Designing a nanobody against a Pcc1-like subunit of the KEOPS complex

The target was the KEOPS complex Pcc1-like subunit from a Euryarchaeota archaeon.

Target sequence: MQKAFLEFHHPRADVIERALKPESAEPMPKTSVRISKDGDRITLDIESQDMNGLRAAINSYLRWIDMTVRITDRIGE

Starting nanobody, numbered sequentially along the chain: QVQLQESGGGLVQAGGSLRLSCTASGRPSSDYAMGWFRQAPGKDREFVAAINLADGRADNAGSVKGRFTISRDNAKNTVYLQMNSLKPEDTAVYYCAAAQSGSFALYFIYLYWGQGTQVTVSS

Folding the sequences together gives this model.
Amino acid sequence: MQKAFLEFHHPRADVIERALKPESAEPMPKTSVRISKDGDRITLDIESQDMNGLRAAINSYLRWIDMTVRITDRIGE
Amino acid sequence: QVQLQESGGGLVQAGGSLRLSCTASGRPSSDYAMGWFRQAPGKDREFVAAINLADGRADNAGSVKGRFTISRDNAKNTVYLQMNSLKPEDTAVYYCAAAQSGSFALYFIYLYWGQGTQVTVSS
């Protein structure tokens, strides 16, 4: 079992977490992602049976987080 | 690749204190962070505390704020977790973890893990 934790902060963590939760429910082969929030800190607990699955999940979520943050920042202007 | 060695776990009475140490080898870039995670039996792994090794900023989970303090000794490539006012709920395996910075230094990705050290708090 391969494990990673992704961590970042955002002033609108409540909005970001809600936006990311539907994606975390999508099935990935042999991979699970759990999202949580503590104040303005968002963490993703990523587990996969192999390193290829772990790397793919990390890359997918980094892209999704980047888009979600950009959208959230634009709406708040 | 970063290699992590934890020490300092053990059995302690409720209200007591422990200090965990984690020494890293294979030093990364200035965006490097180290932290502590824990896992109790039957529960998910959870974030406890982390420190940015470049600027020394620390972050604690809400559940341990005011009781646990993370610190660093960059000359020794070591981070410490001072755990005070321990409760039975703090019983877990504590893992040291190391992160490389993500895109534009906005994220930490903890990929390097120690073997874990058991902390047991008896009532």
């Amino acid at each position: 079992m391969q494990k990673a934790f992704l961590e970042f902060h955002h002033p609108r963590a409540d909005v970001i977490e809600r936006a990311l939760k539907p994606e975390s429910a999508e099935p990935m082969p042999k991979t699970s992602v759990r999202i949580s929030k503590d104040g303005d800190r968002i963490t993703l607990d990523i587990e996969s049976q192999d390193m290829n699955g772990l790397r793919a999940a990390i890359n997918s979520y980094l892209r999704w987080i980047d888009m979600t943050v950009r959208i959230t920042d634009r709406i708040g202007e | 690749q970063v290699q992590l060695q934890e020490s300092g776990g053990g059995l302690v009475q409720a209200g007591g204190s422990l200090r965990l140490s984690c020494t890293a080898s294979g030093r990364p870039s200035s965006d490097y962070a180290m932290g502590w995670f824990r896992q109790a039996p039957g529960k998910d792994r959870e974030f406890v505390a982390a420190i940015n090794l470049a600027d020394g900023r620390a972050d604690n989970a809400g559940s341990v704020k005011g009781r646990f303090t993370i610190s660093r000794d960059n000359a020794k490539n070591t981070v410490y977790l001072q755990m005070n006012s321990l409760k039975p709920e703090d019983t877990a395996v504590y893992y040291c973890a190391a992160a490389q910075s993500g895109s534009f230094a906005l994220y930490f990705i903890y990929l390097y893990w120690g073997q874990g050290t058991q902390v047991t708090v008896s009532s």

All structures and binding effects described here were predicted by computer, not measured in a laboratory.

The first candidate combined Y to F at position 107 with Y to A at position 110, both in the nanobody's CDR3 loop. It was far inferior by the score and could not be placed reliably on the target. In the starting design, Y107 lay against the target's L6, F8, L62 and I65, while Y110 rested on target F5 and shared a backbone hydrogen bond with it. Losing a whole ring at 110 seems more disruptive than losing a hydroxyl at 107, but the pair could not show which mattered. The starting design remained the parent.

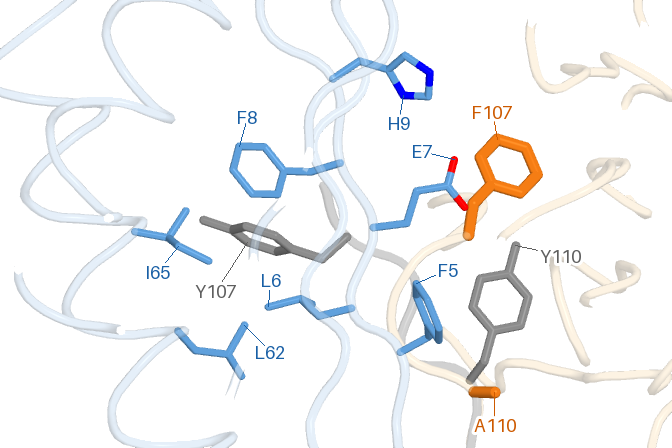
Y to F at 107 and Y to A at 110, overlaid on the parent's pose, with old side chains gray, new ones orange and target residues including F5, F8, L62 and I65 blue. These views use one predicted model apiece and draw its polar contacts as dashes; the description keeps to bonds found in a majority of the models.

Changing L to G at position 106, also in CDR3, was predicted to improve binding. Both the leucine and the glycine only grazed the target's E7 and F8, but the nanobody's nearby F104 gained a contact with target L62. Glycine may have let the loop settle more comfortably, since it allows backbone angles that other residues resist. This candidate became the parent.

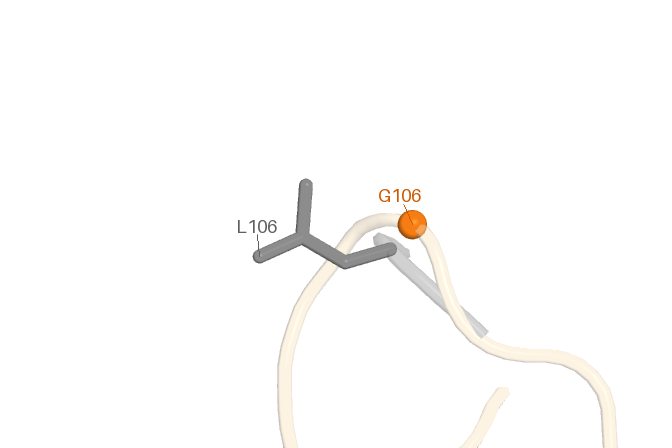
L to G at 106, with no target residue close enough to be drawn.

With A to R at position 33 in CDR1, the modelled interaction got stronger. Alanine had made no lasting contact, whereas arginine formed a salt bridge with the target's E7, which the nanobody's Y110 now touched too. The nanobody's D59 lost its hydrogen bond to target H9 and its salt bridge to target R41. The trade was probably worthwhile because E7, which sat close to the equally negative D59, now had a positive partner. R33 was carried forward.

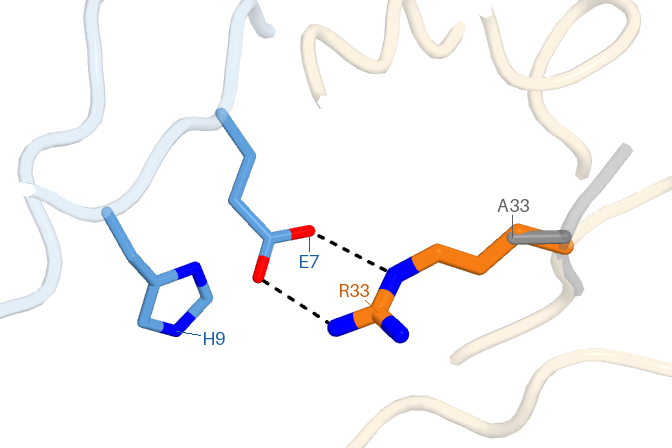
A to R at 33, shown with target E7 and H9.

Replacing I with L at position 109 in CDR3 was expected to hurt badly, and no dependable binding pose emerged. The isoleucine had nestled against L6 on a target strand and I58 on a target helix. Leucine is the same size and similarly hydrophobic but branches one carbon farther out, which suggests that this site was sensitive to shape. The parent kept I109.

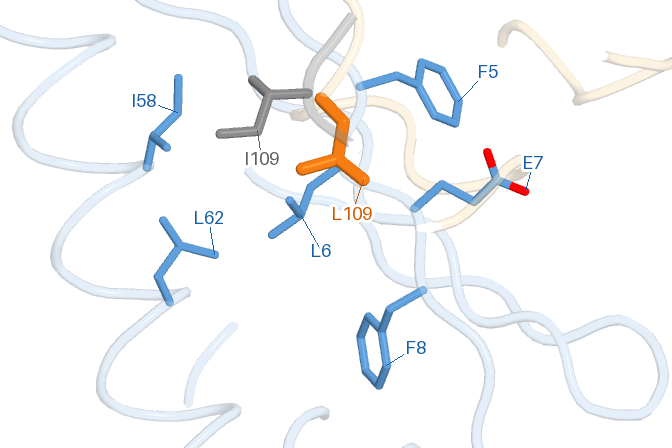
I to L at 109, overlaid on the parent's pose near target L6, I58 and L62.

The pairing of Y to W at position 107 and F to Y at position 108 was disfavored by the calculation. W107 met the same target residues as the tyrosine, F8, L62 and I65. Y108, like the phenylalanine, leaned on target E7 and kept a backbone hydrogen bond to it. These unchanged contacts did not explain the decline, and neither mutation was retained.

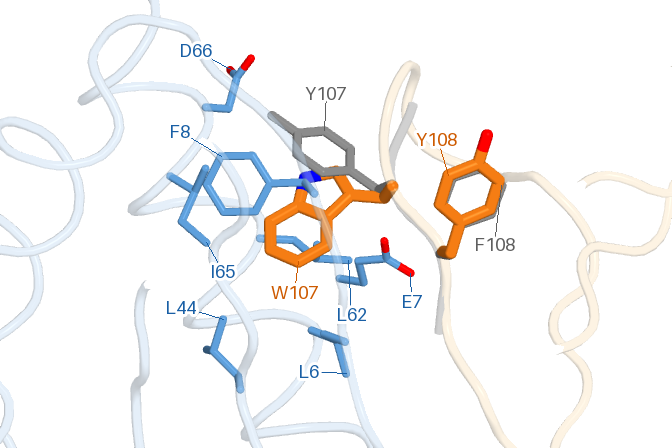
Y to W at 107 and F to Y at 108, with target residues including E7, F8, L62 and I65.

A change from I to Y at position 109 was predicted to impair binding severely. The complex could no longer be modelled with confidence. A large ring with a polar tip was plausibly a poor match for the spot beside target L6 and I58 that isoleucine had filled. The parent was unchanged.

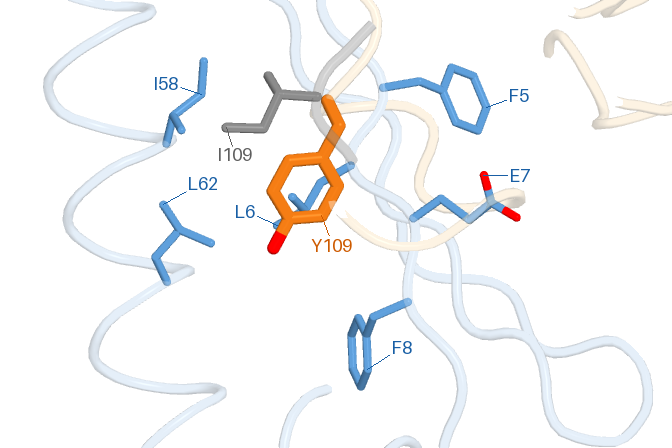
I to Y at 109, superimposed on the parent's pose beside target L6, I58 and L62.

The modelled interaction became much weaker with D to L at position 59 in CDR2. Leucine removed the negative charge near the target's E7 and touched target H9 and R41, so the contacts alone did not account for the drop. One possibility is that a greasy side chain was ill suited to such polar, charged neighbors. D59 stayed.

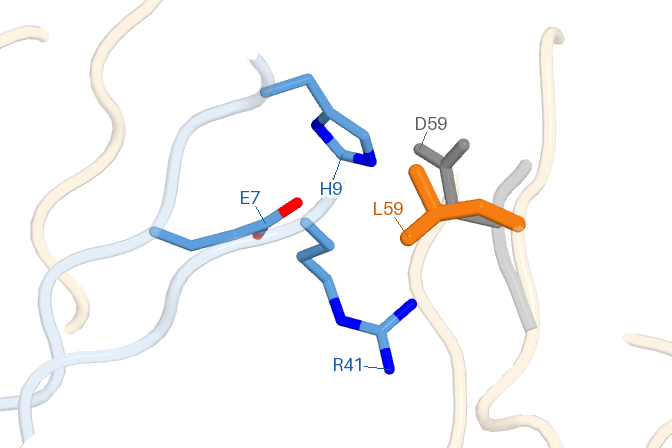
D to L at 59, shown with target E7, H9 and R41.

Next came Y to M at position 107 together with L to I at position 111, a CDR3 pair that was superior by the score. M107 kept the tyrosine's contacts with target F8, L62 and I65 and also reached L6, which Y107 no longer touched in this parent. At 111, contact shifted from the target's strand residue A4 to its helix residue L54. Elsewhere in the nanobody, F104 gained target F8 and I65, and framework F47 gained target E7. Flexible methionine may have fitted the hydrophobic surface more closely, though the credit could not be divided between the mutations. Both passed into the new parent.

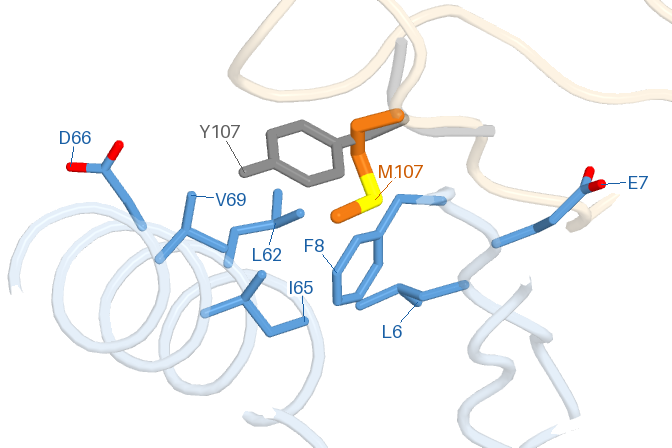
Y to M at 107, with target residues including L6, F8, L62 and I65.

On this parent, I to Y at position 109 was tried again and was strongly disfavored by the calculation. The isoleucine now touched target L62 as well as L6 and I58, while the tyrosine version once more lacked a credible pose. The neighboring mutations had apparently not made room for a ring, and I109 was kept.

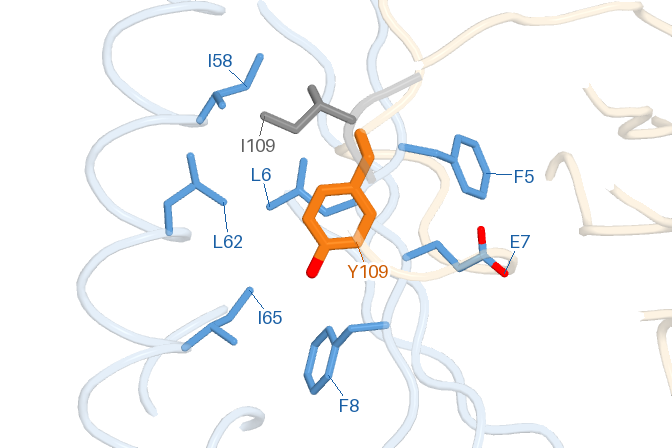
I to Y at 109, overlaid on the parent's pose among target L6, I58, L62 and I65.

Swapping S for Y at position 103 in CDR3 left the score essentially level. Serine had only brushed the target's L62, whereas tyrosine lay against L62, R63 and D66. The added contact brought no clear predicted gain, perhaps because much of it involved charged residues that are content facing water. The parent retained serine.

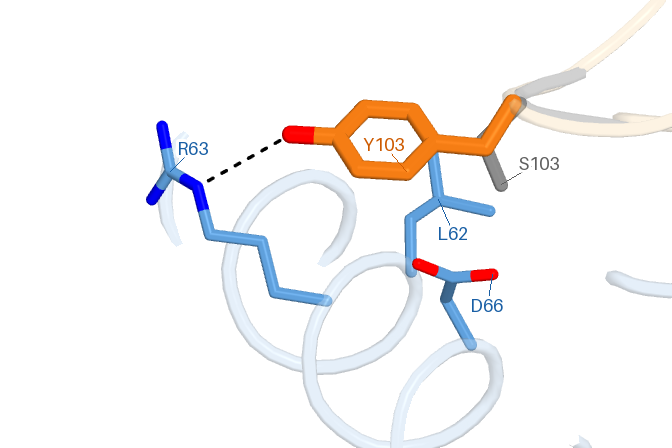
S to Y at 103, shown with target L62, R63 and D66.

Mutating Y to R at position 110 was expected to hurt greatly, and the nanobody's placement became uncertain. Besides its backbone hydrogen bond to target F5, the parent's Y110 lay against F5 and E7 and made a hydrogen bond to E7. Arginine could in principle pair with that glutamate, but it probably could not replace the ring's fit over F5. It was not adopted.

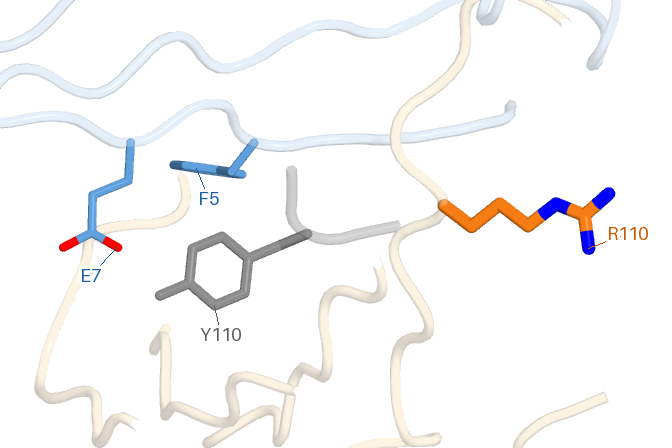
Y to R at 110, laid onto the parent's pose next to target F5 and E7.

A candidate with Y to H at position 110 and I to V at position 111 proved far inferior by the score. It yielded no trustworthy pose. Histidine offered a smaller, more polar ring to the target's F5 and E7, and valine had one carbon fewer to offer target L54. Either could have loosened the fit, and both were discarded.

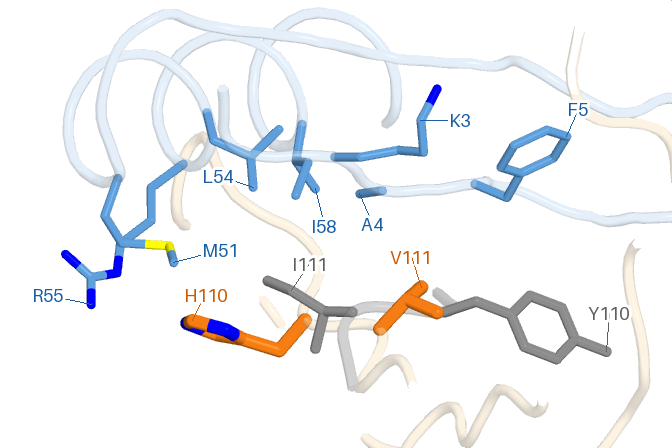
Y to H at 110 and I to V at 111, overlaid on the parent's pose with target residues including F5 and L54.

Putting Y in place of R at position 33 made the modelled interaction weaker. The salt bridge to target E7 vanished, and tyrosine found no steady partner. The nanobody's F47 also lost touch with E7, and its Y110 lost the hydrogen bond to it. In return, nanobody D59 recovered its bonds to target H9 and R41, and S103 settled against target L62. This largely reversed the earlier trade, supporting the idea that engaging E7 was worth more. R33 remained.

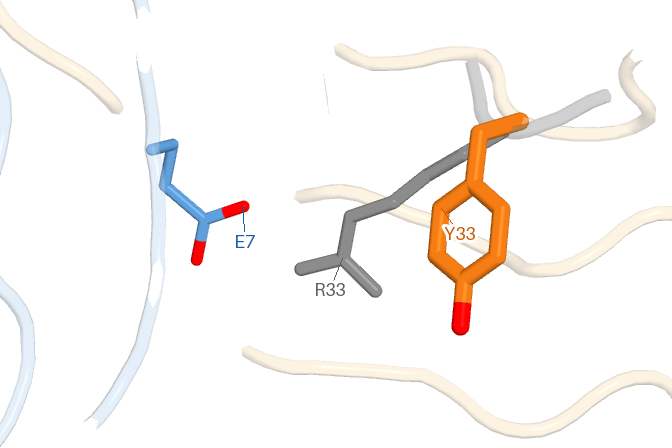
R to Y at 33, shown with target E7.

Combining R to A at position 33 with I to S at position 109 was predicted to impair binding sharply. No convincing complex was obtained. Alanine could not form the salt bridge to target E7, and small, polar serine was a poor substitute against target L6, I58 and L62. Earlier designs had docked with A33, which made the serine the likelier cause of the lost pose. Neither mutation was kept.

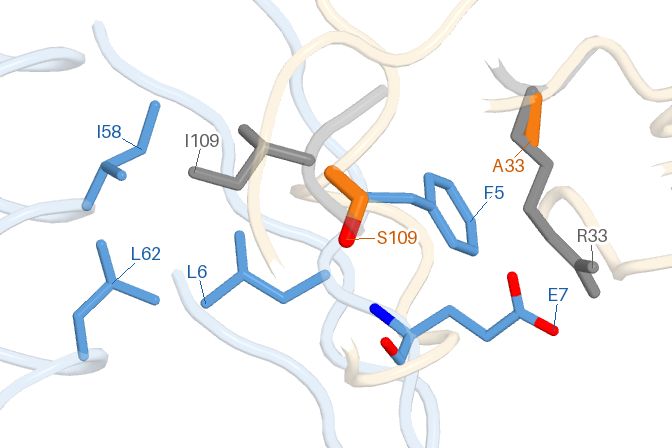
I to S at 109 and R to A at 33, superimposed on the parent's pose with target L6, E7, I58 and L62.

The calculation heavily disfavored Y to N at position 110. Here too the binding pose was unreliable. Asparagine can form hydrogen bonds, but it lacks tyrosine's reach toward target E7 and its broad face against target F5. As with the other replacements at 110, the full aromatic side chain seemed to be what was missing. The parent kept Y110.

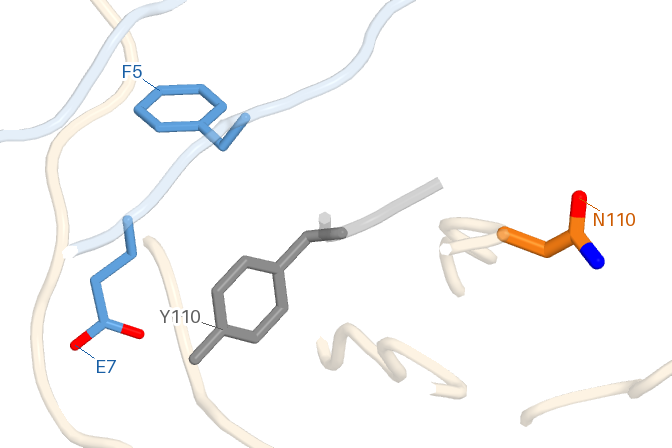
Y to N at 110, overlaid on the parent's pose beside target F5 and E7.

With G to R at position 106 and F to G at position 108, the modelled interaction weakened greatly. R106 merely skimmed the target's E7, F8 and H9, as glycine had, and G108 preserved the backbone hydrogen bond to E7. The visible loss was at nanobody F104, which came away from target F8 and I65. That hinted at a change in loop shape, though either mutation could have caused it. The pair was dropped.

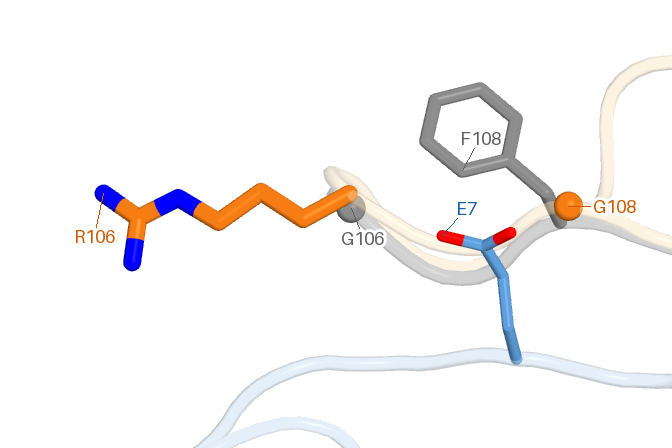
F to G at 108 and G to R at 106, shown with target E7.

Another CDR3 candidate, carrying F to L at position 104 and I to K at position 111, was far inferior by the score. L104 kept target I65 but exchanged F8 for D66, and K111 made no stable contact where isoleucine had met target L54. The nanobody's I109 lost target I58 and L62, and its W113 lost a hydrogen bond to the backbone of target K3. A restored salt bridge from nanobody D59 to target R41 did not compensate. The loop appeared to have loosened its hold on the hydrophobic helix face, and the parent stood.

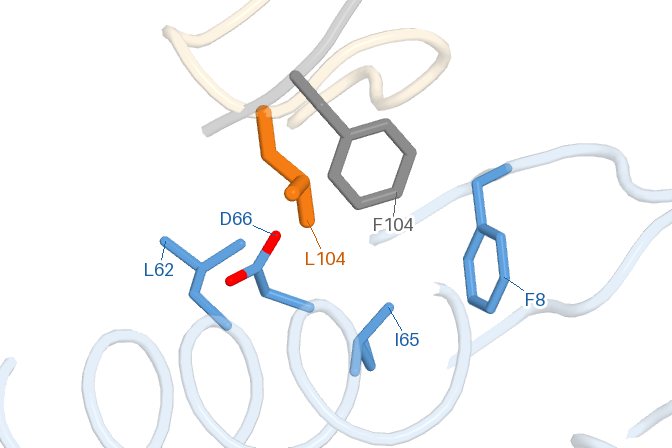
F to L at 104, shown with target F8, L62, I65 and D66.

Changing G to A at position 106 along with F to W at position 108 was expected to hurt substantially. The candidate could not be docked with confidence. In the parent, G106 hardly met the target and F108 made a backbone hydrogen bond to target E7. Alanine may have restricted the loop, or tryptophan may have been too bulky, but the pair did not distinguish these explanations. Neither was carried forward.

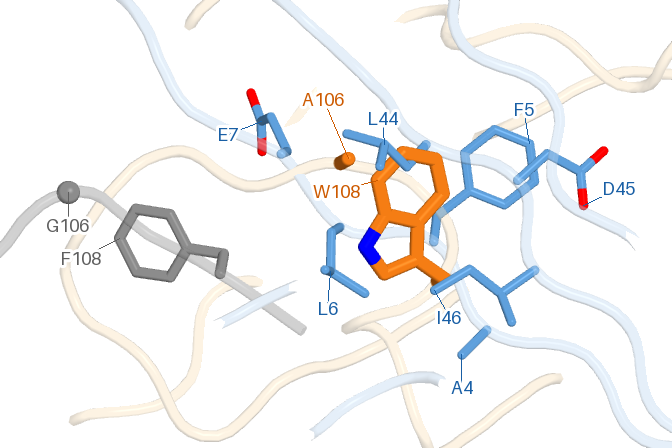
F to W at 108 and G to A at 106, overlaid on the parent's pose with target residues including F5, L6 and E7.

The best design overall therefore carried A to R at position 33, L to G at position 106, Y to M at position 107 and L to I at position 111. It was far superior to the starting nanobody by the score, and its interface was predicted with confidence.

Final sequence: QVQLQESGGGLVQAGGSLRLSCTASGRPSSDYRMGWFRQAPGKDREFVAAINLADGRADNAGSVKGRFTISRDNAKNTVYLQMNSLKPEDTAVYYCAAAQSGSFAGMFIYIYWGQGTQVTVSS

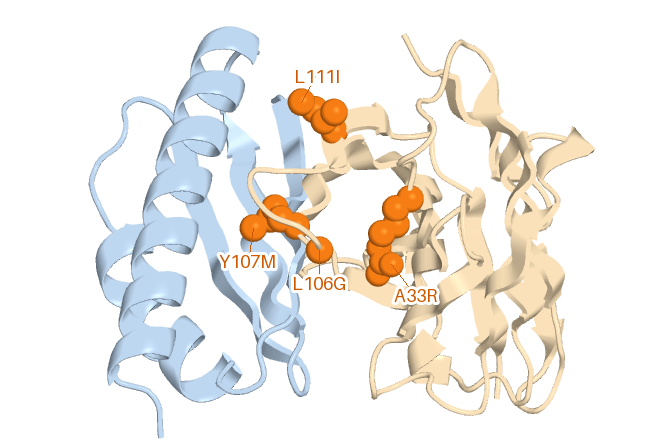
The whole final complex, with the target pale blue, the nanobody pale orange and the side chains that differ from the start as orange spheres.

For this target, the predictions favor a CDR3 that pairs its backbone with the strand at F5 and E7, through nanobody positions 110 and 108, while covering the target's hydrophobic L6, F8, L54, I58, L62 and I65. The most demanding positions appeared to be 109, which suited isoleucine, and 110, which suited tyrosine. Around them, the favored set was phenylalanine at 104 and 108, glycine at 106, and methionine at 107 together with isoleucine at 111. Outside CDR3, the predictions favor arginine at 33 to pair with target E7, and aspartate over leucine at 59. The nanobody's framework also took part, with F37, R45 and W113 against target F5, D44 paired with target R34, and F47 against target E7 and R41, although none of these positions was varied.

The predictions argue against changing the size or branching of the nanobody's I109, replacing the ring of its Y110, or giving up the charge at 33. Larger rings at 107 and 108, side chains restored at 106 and lysine at 111 also belonged to disfavored candidates, though only in paired mutations. Extra contact alone, as tyrosine supplied at 103, was not enough to improve predicted binding.